Interviewer: How does a nanobody hold on to a helical surface where acidic side chains sit right beside hydrophobic ones? That is the problem posed by this site on a DUF86 domain-containing protein.

The target sequence is: MSDKNPIIFLEHIIESIECIDEYLGGVSLAEFKSDKKTHDAVIRQLEIIGEAVKNLPEELRVKYTDLPWKEMAGLRDILIHHYFGVDLELTYEVVINDLKPIKEKIAVILNQLRSQ

The starting nanobody is: QVQLQESGGGLVQAGGSLRLSCAASGISLSKQIVAWYRQTPGKQRERIAIITRSGSIDYVDSVKGRFTISRDDAKNTMYLQMNSLIPEDTAVYYCNLVRVELLKIREFWGRGTQVTVSS

In silico complex, binder last:
Amino acid sequence: MSDKNPIIFLEHIIESIECIDEYLGGVSLAEFKSDKKTHDAVIRQLEIIGEAVKNLPEELRVKYTDLPWKEMAGLRDILIHHYFGVDLELTYEVVINDLKPIKEKIAVILNQLRSQ
Amino acid sequence: QVQLQESGGGLVQAGGSLRLSCAASGISLSKQIVAWYRQTPGKQRERIAIITRSGSIDYVDSVKGRFTISRDDAKNTMYLQMNSLIPEDTAVYYCNLVRVELLKIREFWGRGTQVTVSS
Repeated sequence: MSDKNPIIFLEHIIESIECIDEYLGGVSLAEFKSDKKTHDAVIRQLEIIGEAVKNLPEELRVKYTDLPWKEMAGLRDILIHHYFGVDLELTYEVVINDLKPIKEKIAVILNQLRSQ
Repeated sequence: QVQLQESGGGLVQAGGSLRLSCAASGISLSKQIVAWYRQTPGKQRERIAIITRSGSIDYVDSVKGRFTISRDDAKNTMYLQMNSLIPEDTAVYYCNLVRVELLKIREFWGRGTQVTVSS
């Protein structure tokens, strides 16, 4: 068993999603594509999410099968390195539309772990 | 099974127009990410036009103002209207559909249609 505290890594995932929401508040797709600092900030947060997932105990990932742990761990690589160019547009689409359900599911796990 | 089939390619003189179609079966285009790509021999495939799930549209600079991507959900077909064609537009054109479901990304491609622009 790893000695890693899963609560800390789950908190990192939520914080990174919230950072991305803040970075992209009111930002259009066109603005996102033209702003290299925002690209890089979003990519960095996706890397943090992936690393946090990799630090979670396997038992937790096996217990909570309604989360896409594999996809979360590799999200940066899937979105940014996708050959033939669903890249910044796909990244924007995913981070704007698909991270909120993930954050909600992670928050449920945190509440359960904290209530022990 | 999901299929995307392009049509409407061919030979056209510079300055001319073509309209490409991409008919989908086995999946609805409605509320999906759809795009057109092109590829010239020896080069990487390039996305040239996209419609996002929210309906936002974007183009690469080389086709902006000349090409128009559109989608007809009732016919489950997307289109690329290509005007003011130049020889540099000669390529195989591919339609592309991306489905995103809880971070699971699934991508579908057509077989491509040749467009040749003569000088």

Designer: It has to cover nonpolar surface without stranding charges. Every structure and binding effect I describe is computed, not measured. Numbering runs sequentially along each chain rather than by an antibody scheme, and mutations are always in the nanobody.

Interviewer: What happens with I33L and T52R?

Designer: Ile33 in CDR1 and Thr52 in CDR2 both touch target Glu93, the threonine with a hydrogen bond. Predicted binding is sharply reduced. Arg52 gains a salt bridge to target Glu89, but Leu33 loses contact and the binder's Arg47, Ile50 and Arg53 each give up an interaction. The long arginine may disturb its neighbours.

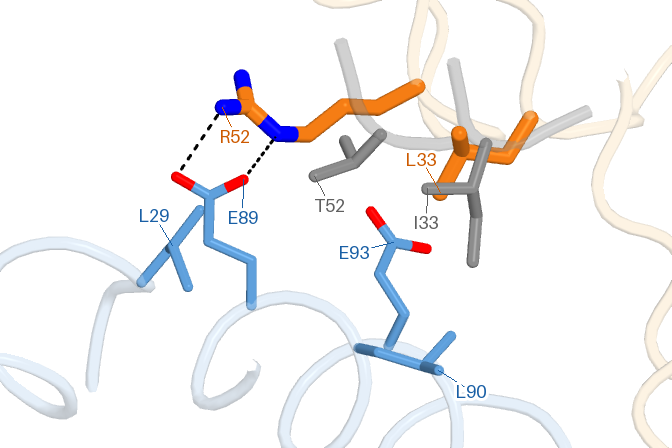
T52R and I33L near target Leu29, Glu89 and Glu93, with old side chains gray, new ones orange and target residues blue. Each close-up shows one of several predicted models, with close polar atoms joined by dashes; the discussion ignores those that don't recur across predictions.

Interviewer: And D58N with L102V?

Designer: Asp58 in CDR2 pairs with target Lys33, close to the like-charged Glu89; Leu102 in CDR3 touches target Pro68, Ile102 and Lys105. Predicted affinity is lower. Asn58 trades the salt bridge for a hydrogen bond, and Val102 no longer reaches Lys105. Either loss could matter.

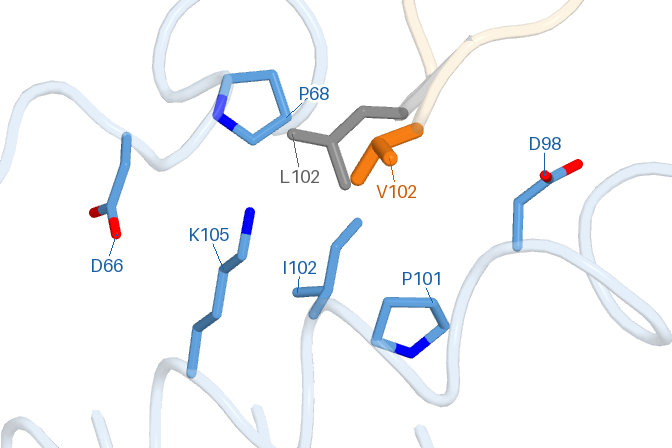
L102V beside target Pro68, Ile102 and Lys105.

Interviewer: What about T52S and L103A?

Designer: Thr52 bonds to target Glu93, while Leu103 in CDR3 nestles among target Pro68, Met72, Leu75, Asp98 and Ile102. This mutant is a much poorer predicted binder. Serine preserves the hydrogen bond, but alanine touches only Leu75, so an emptied hydrophobic pocket is the likelier cause.

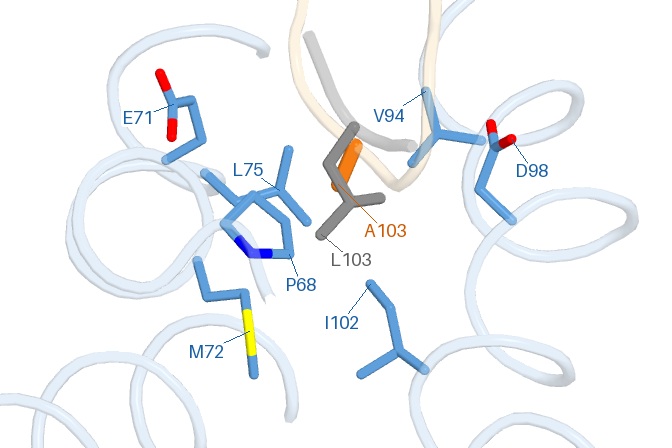
L103A among target Pro68, Met72, Leu75 and Ile102.

Interviewer: How do I33T and R53K fare?

Designer: Ile33 rests against target Glu93. Arg53 in CDR2 hydrogen-bonds to that residue and forms salt bridges with both it and target Asp98. Predicted binding is reduced. Thr33 only grazes Glu93, and Lys53 keeps just the Asp98 bridge, although the binder's Ser54 now bonds to Glu93. Lysine probably cannot span both acids as arginine's broad tip does.

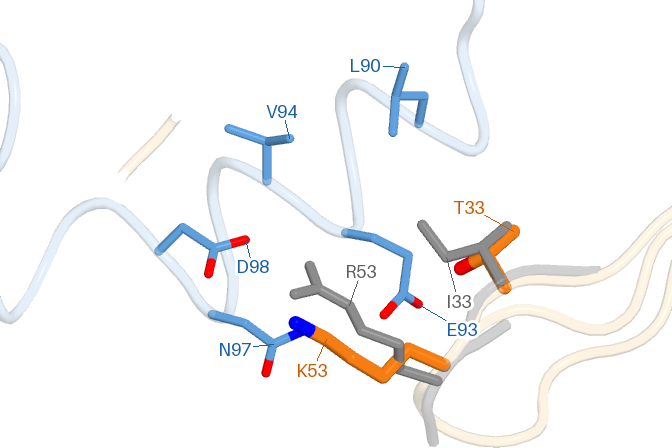
R53K and I33T near target Glu93, Asn97 and Asp98.

Interviewer: Take S28L with L102N.

Designer: Ser28 in CDR1 has no lasting contact; Leu102 lies against target Pro68, Ile102 and Lys105. Predicted binding is improved, and this becomes the current lead. Leu28 also stays clear of the target, while Asn102 keeps Pro68 and hydrogen-bonds to the backbone of target Asp66. That bond is a plausible cause, though the mutations are not separated.

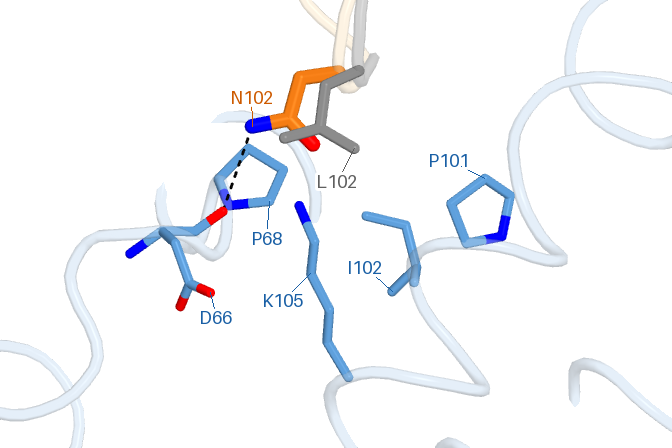
L102N beside target Asp66 and Pro68.

Interviewer: On that lead, what do I50K and V100L do?

Designer: Ile50 in CDR2 touches target Glu89, and Val100 in CDR3 touches target Val94 and Asp98. Predicted affinity is far lower. Lys50 forms salt bridges with target Asp87 and Glu89, Leu100 keeps valine's partners, and the binder's Leu103 leaves Asp98. Perhaps burying lysine near the binder's Arg47, which already serves those acids, costs more than it returns.

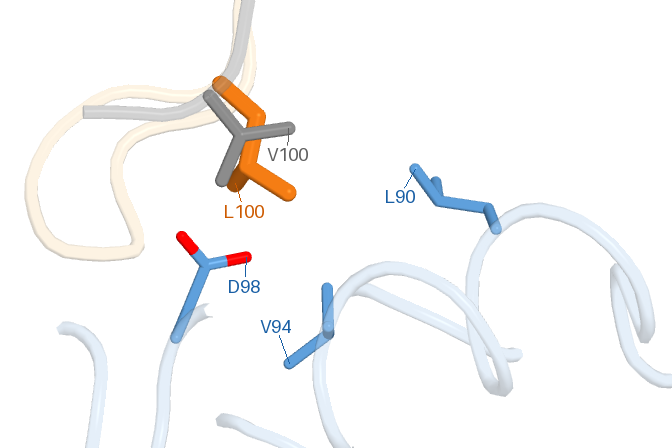
V100L near target Leu90, Val94 and Asp98.

Interviewer: And D58F with N102T?

Designer: Asp58 pairs with target Lys33, and Asn102 bonds to the target's Asp66 backbone. The mutant is a poorer predicted binder. Phe58 leans on target Leu29 and Lys33, and Thr102 keeps only Pro68. Added nonpolar contact apparently fails to replace the polar links.

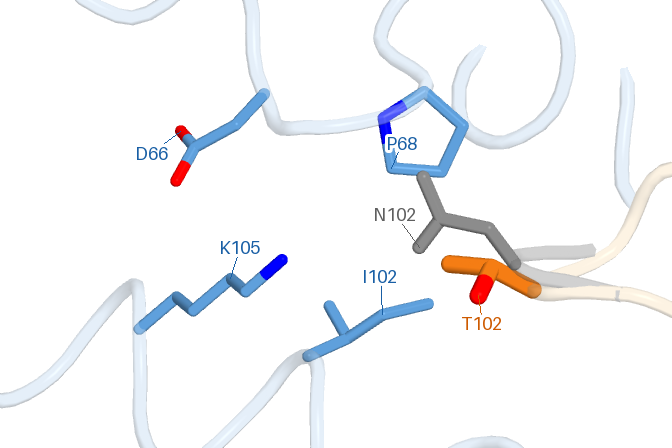
N102T beside target Asp66 and Pro68.

Interviewer: What if R53K comes with I33V?

Designer: Ile33 and Arg53 share target Glu93, with the arginine also reaching Asp98. Predicted binding is greatly reduced. Val33 still touches Glu93, but lysine again bridges only to Asp98, which suggests that engaging both acids matters.

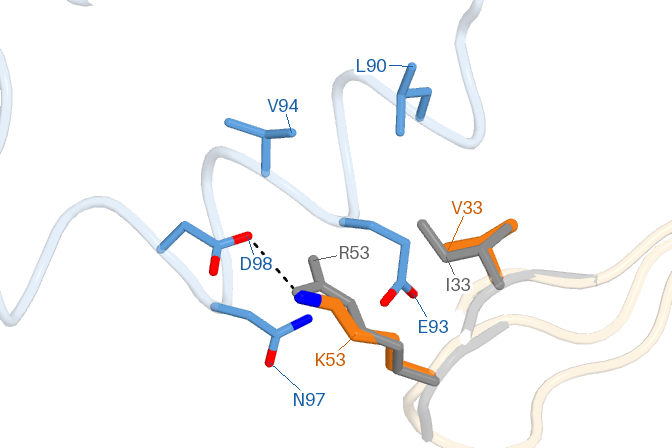
R53K and I33V near target Glu93 and Asp98.

Interviewer: How about N102G and I105F?

Designer: Asn102 holds the target's Asp66 backbone, and Ile105 in CDR3 meets target Ile78 and Leu90. Predicted affinity is much lower. Phe105 reaches further, to target Leu79 and Val94, but glycine loses the hydrogen bond and hardly meets Pro68. A looser loop or a crowding ring could be responsible.

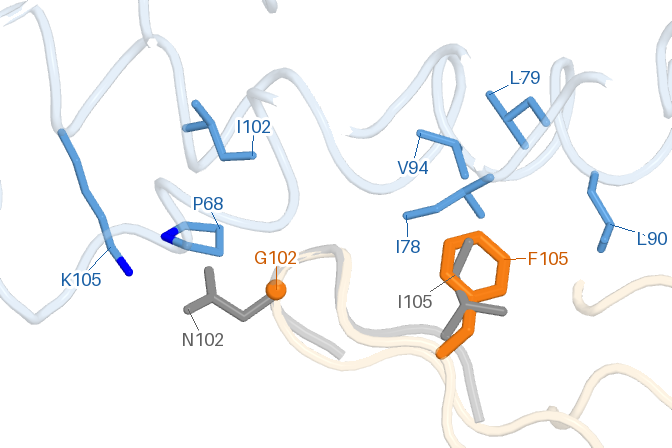
I105F and N102G near target Pro68, Ile78, Leu79 and Leu90.

Interviewer: What comes of T52L with D58S?

Designer: Thr52 bonds to target Glu93; Asp58 sits between the attraction of target Lys33 and the repulsion of Glu89. This is a better predicted binder and becomes the current lead. Leu52 spreads over target Leu29, Glu89 and Glu93, while Ser58 hydrogen-bonds to both Lys33 and Glu89. A hydroxyl can donate and accept, which probably suits that mixed pair.

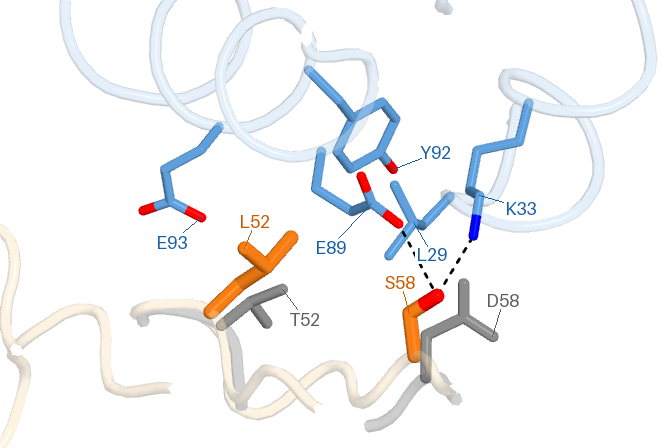
T52L and D58S near target Leu29, Lys33, Glu89 and Glu93.

Interviewer: Suppose S58D restores the aspartate, alongside L103I?

Designer: Ser58 links target Lys33 and Glu89, and Leu103 fills its pocket, now including target Leu99. Predicted binding is reduced. Asp58 regains both the salt bridge and the repulsion. Ile103 picks up target Glu71 but loses Leu75, Leu99 and Ile102, suggesting that shape matters even at equal size.

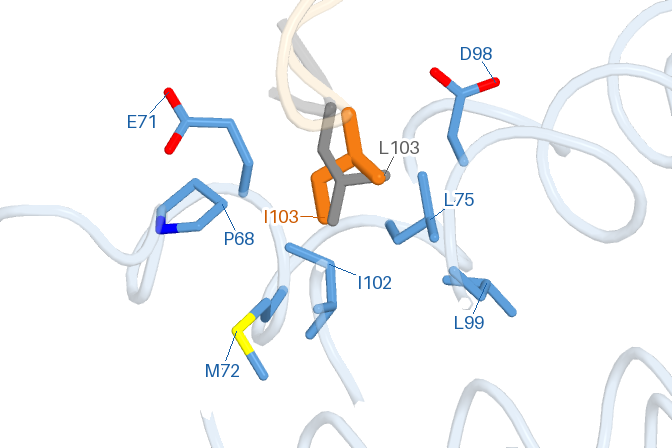
L103I among target Met72, Leu75, Leu99 and Ile102.

Interviewer: And S56D with N102D?

Designer: Ser56 in CDR2 brushes target Leu29, and Asn102 bonds to the target's Asp66 backbone. Predicted binding is essentially unchanged, so the lead stays. Asp56 remains peripheral. Asp102 exchanges the hydrogen bond for a salt bridge with target Lys105, possibly an even trade.

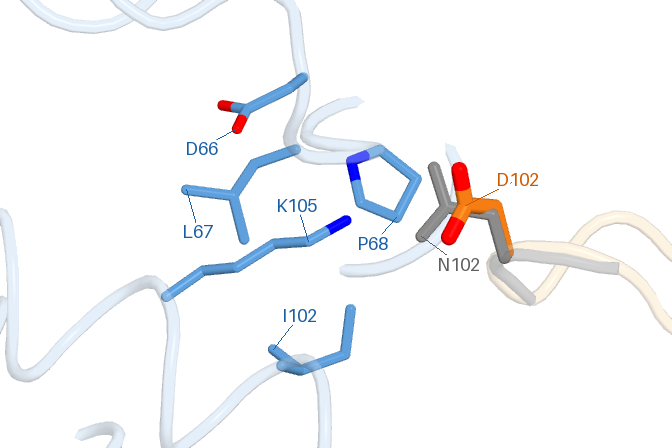
N102D beside target Asp66, Pro68 and Lys105.

Interviewer: What about S58N and N102T?

Designer: Ser58 bonds to target Lys33 and Glu89, Asn102 to the target's Asp66 backbone. Predicted affinity is lower. Asn58 only skims its neighbours and Thr102 merely touches Pro68. Both side chains can form hydrogen bonds, but seemingly lack the geometry here.

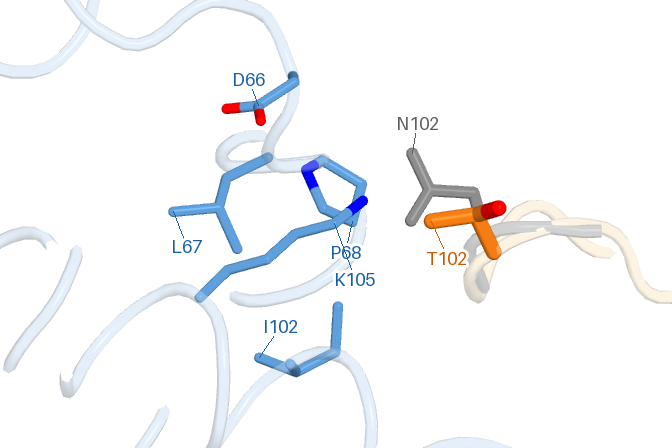
N102T near target Asp66, Pro68 and Lys105.

Interviewer: How do L52V and L103N compare?

Designer: Leu52 covers target Leu29, Glu89 and Glu93, and Leu103 occupies the pocket. Predicted binding is heavily reduced. Val52 loses Glu89, Asn103 retains only target Ile102, and the binder's Asn102 loses its bond to Asp66. An amide likely suits those oily walls poorly, unsettling the loop.

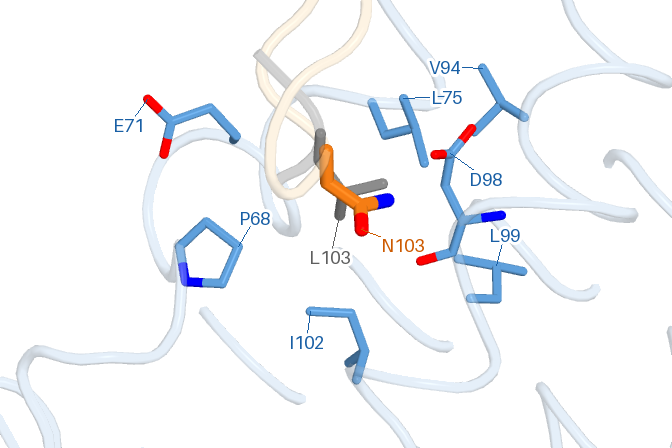
L103N near target Leu75, Leu99 and Ile102.

Interviewer: Consider L52F with R53H.

Designer: Both old residues touch target Glu93, with Leu52 also on Leu29 and Glu89, and Arg53 on Asp98. The mutant is a far poorer predicted binder. Phe52 keeps only Glu89, His53 makes no salt bridge, and the binder's Ser58 loses its hydrogen bonds. Histidine is short and mostly neutral, and the added bulk may displace CDR2.

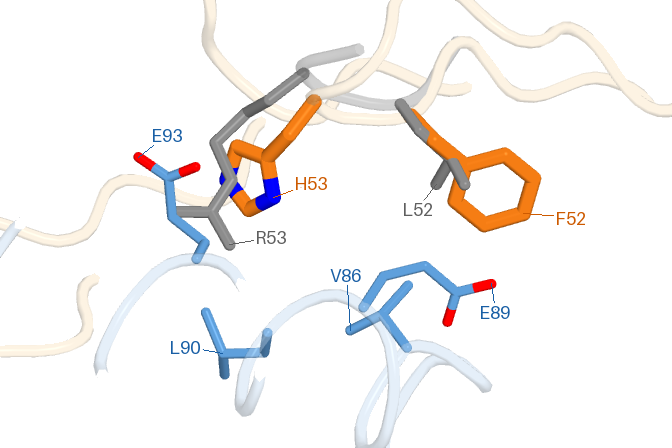
R53H and L52F near target Glu89 and Glu93, with the old binder overlaid on the new pose.

Interviewer: And L52F with L103A?

Designer: Leu52 lies over target Leu29, Glu89 and Glu93; Leu103 sits against target Met72, Leu75 and their neighbours. Predicted affinity is far lower. The mutant cannot be placed reliably, so there are no contacts to interpret, though the result fits the earlier losses at 103.

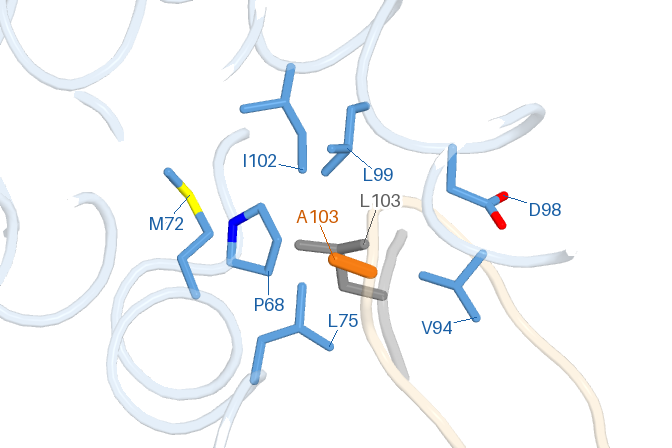
L103A near target Met72, Leu75 and Ile102.

Interviewer: What do S56T and V98I do?

Designer: Ser56 grazes target Leu29, and the binder's Val98 in CDR3 grazes target Leu90. Predicted binding is improved, making this the current lead. Thr56 settles against Leu29 as the binder's Leu52 leaves it, while Ile98 stays marginal. Threonine's methyl may help, but the contacts explain little.

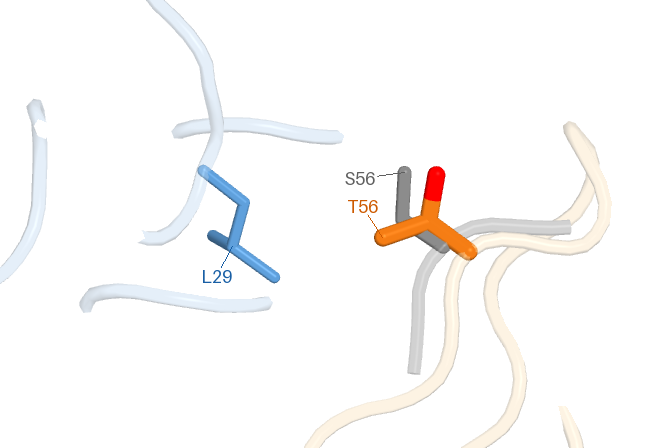
S56T beside target Leu29.

Interviewer: How about I33L with V100I?

Designer: Ile33 touches target Glu93, and Val100 meets target Val94 and Asp98. Predicted affinity is about the same, and the lead stands. Leu33 keeps Glu93, while Ile100 makes only light contacts. Leucine thus looks tolerable at 33, which points toward Arg52 in the first mutant's decline, although the backgrounds differ.

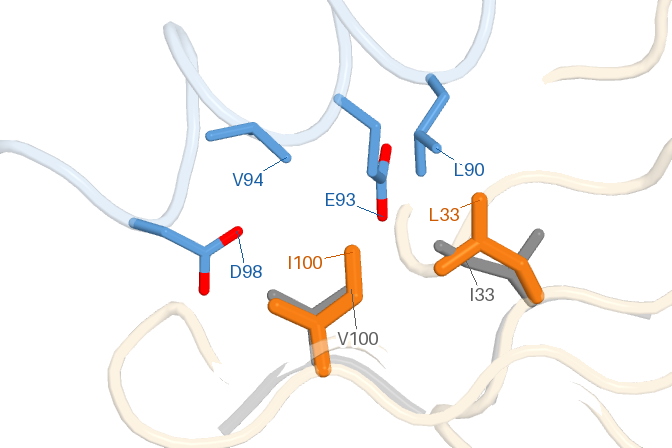
V100I and I33L near target Glu93, Val94 and Asp98.

Interviewer: And I33T with L52Y?

Designer: Ile33 and Leu52 both lean on target Glu93. Predicted binding is strongly reduced. Thr33 loses contact; Tyr52 touches Glu89 and Glu93, but the binder's Ile50 leaves Glu89 and Ser58 lets go of target Lys33. As with phenylalanine, a ring at 52 may push its neighbours away.

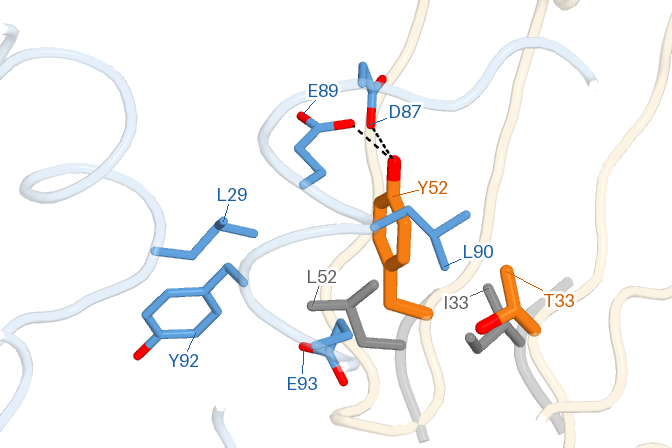
L52Y and I33T near target Leu29, Glu89 and Glu93.

Interviewer: Which design comes out best overall?

Designer: The current lead, carrying S28L, T52L, S56T, D58S, V98I and L102N. It is a far better predicted binder than the start, with a confidently modelled interface.

Its sequence is: QVQLQESGGGLVQAGGSLRLSCAASGILLSKQIVAWYRQTPGKQRERIAIILRSGTISYVDSVKGRFTISRDDAKNTMYLQMNSLIPEDTAVYYCNLIRVENLKIREFWGRGTQVTVSS

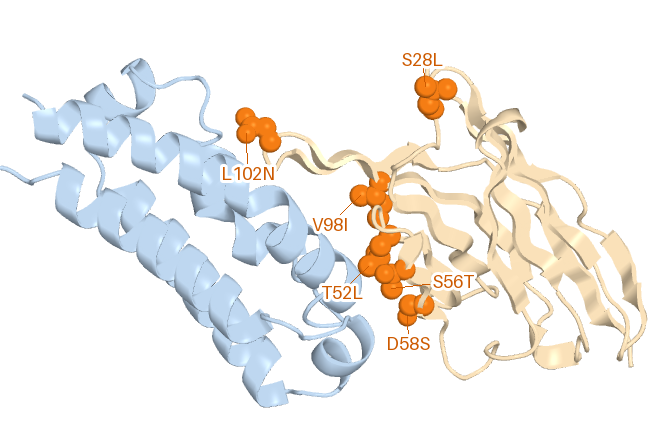
The whole final complex, with the target pale blue, the binder pale orange and side chains that differ from the start as orange spheres.

Interviewer: So what does this target want from a binder?

Designer: With the caution that mutations came in pairs, the predictions favor leucine at binder position 103, in the pocket around target Met72 and Leu75, and arginine at 53, spanning target Glu93 and Asp98. The binder's Arg47 serves target Asp87 and Glu89, with aliphatic support at 33, 50, 52, 100 and 105. At the edges, they favor serine at 58 between target Lys33 and Glu89, threonine at 56 against target Leu29, and asparagine or aspartate at 102, where either finds a polar partner. They argue against shrinking or reshaping Leu103, replacing Arg53, putting rings at 52, or adding positive charge at 50 or 52 just because acids lie nearby.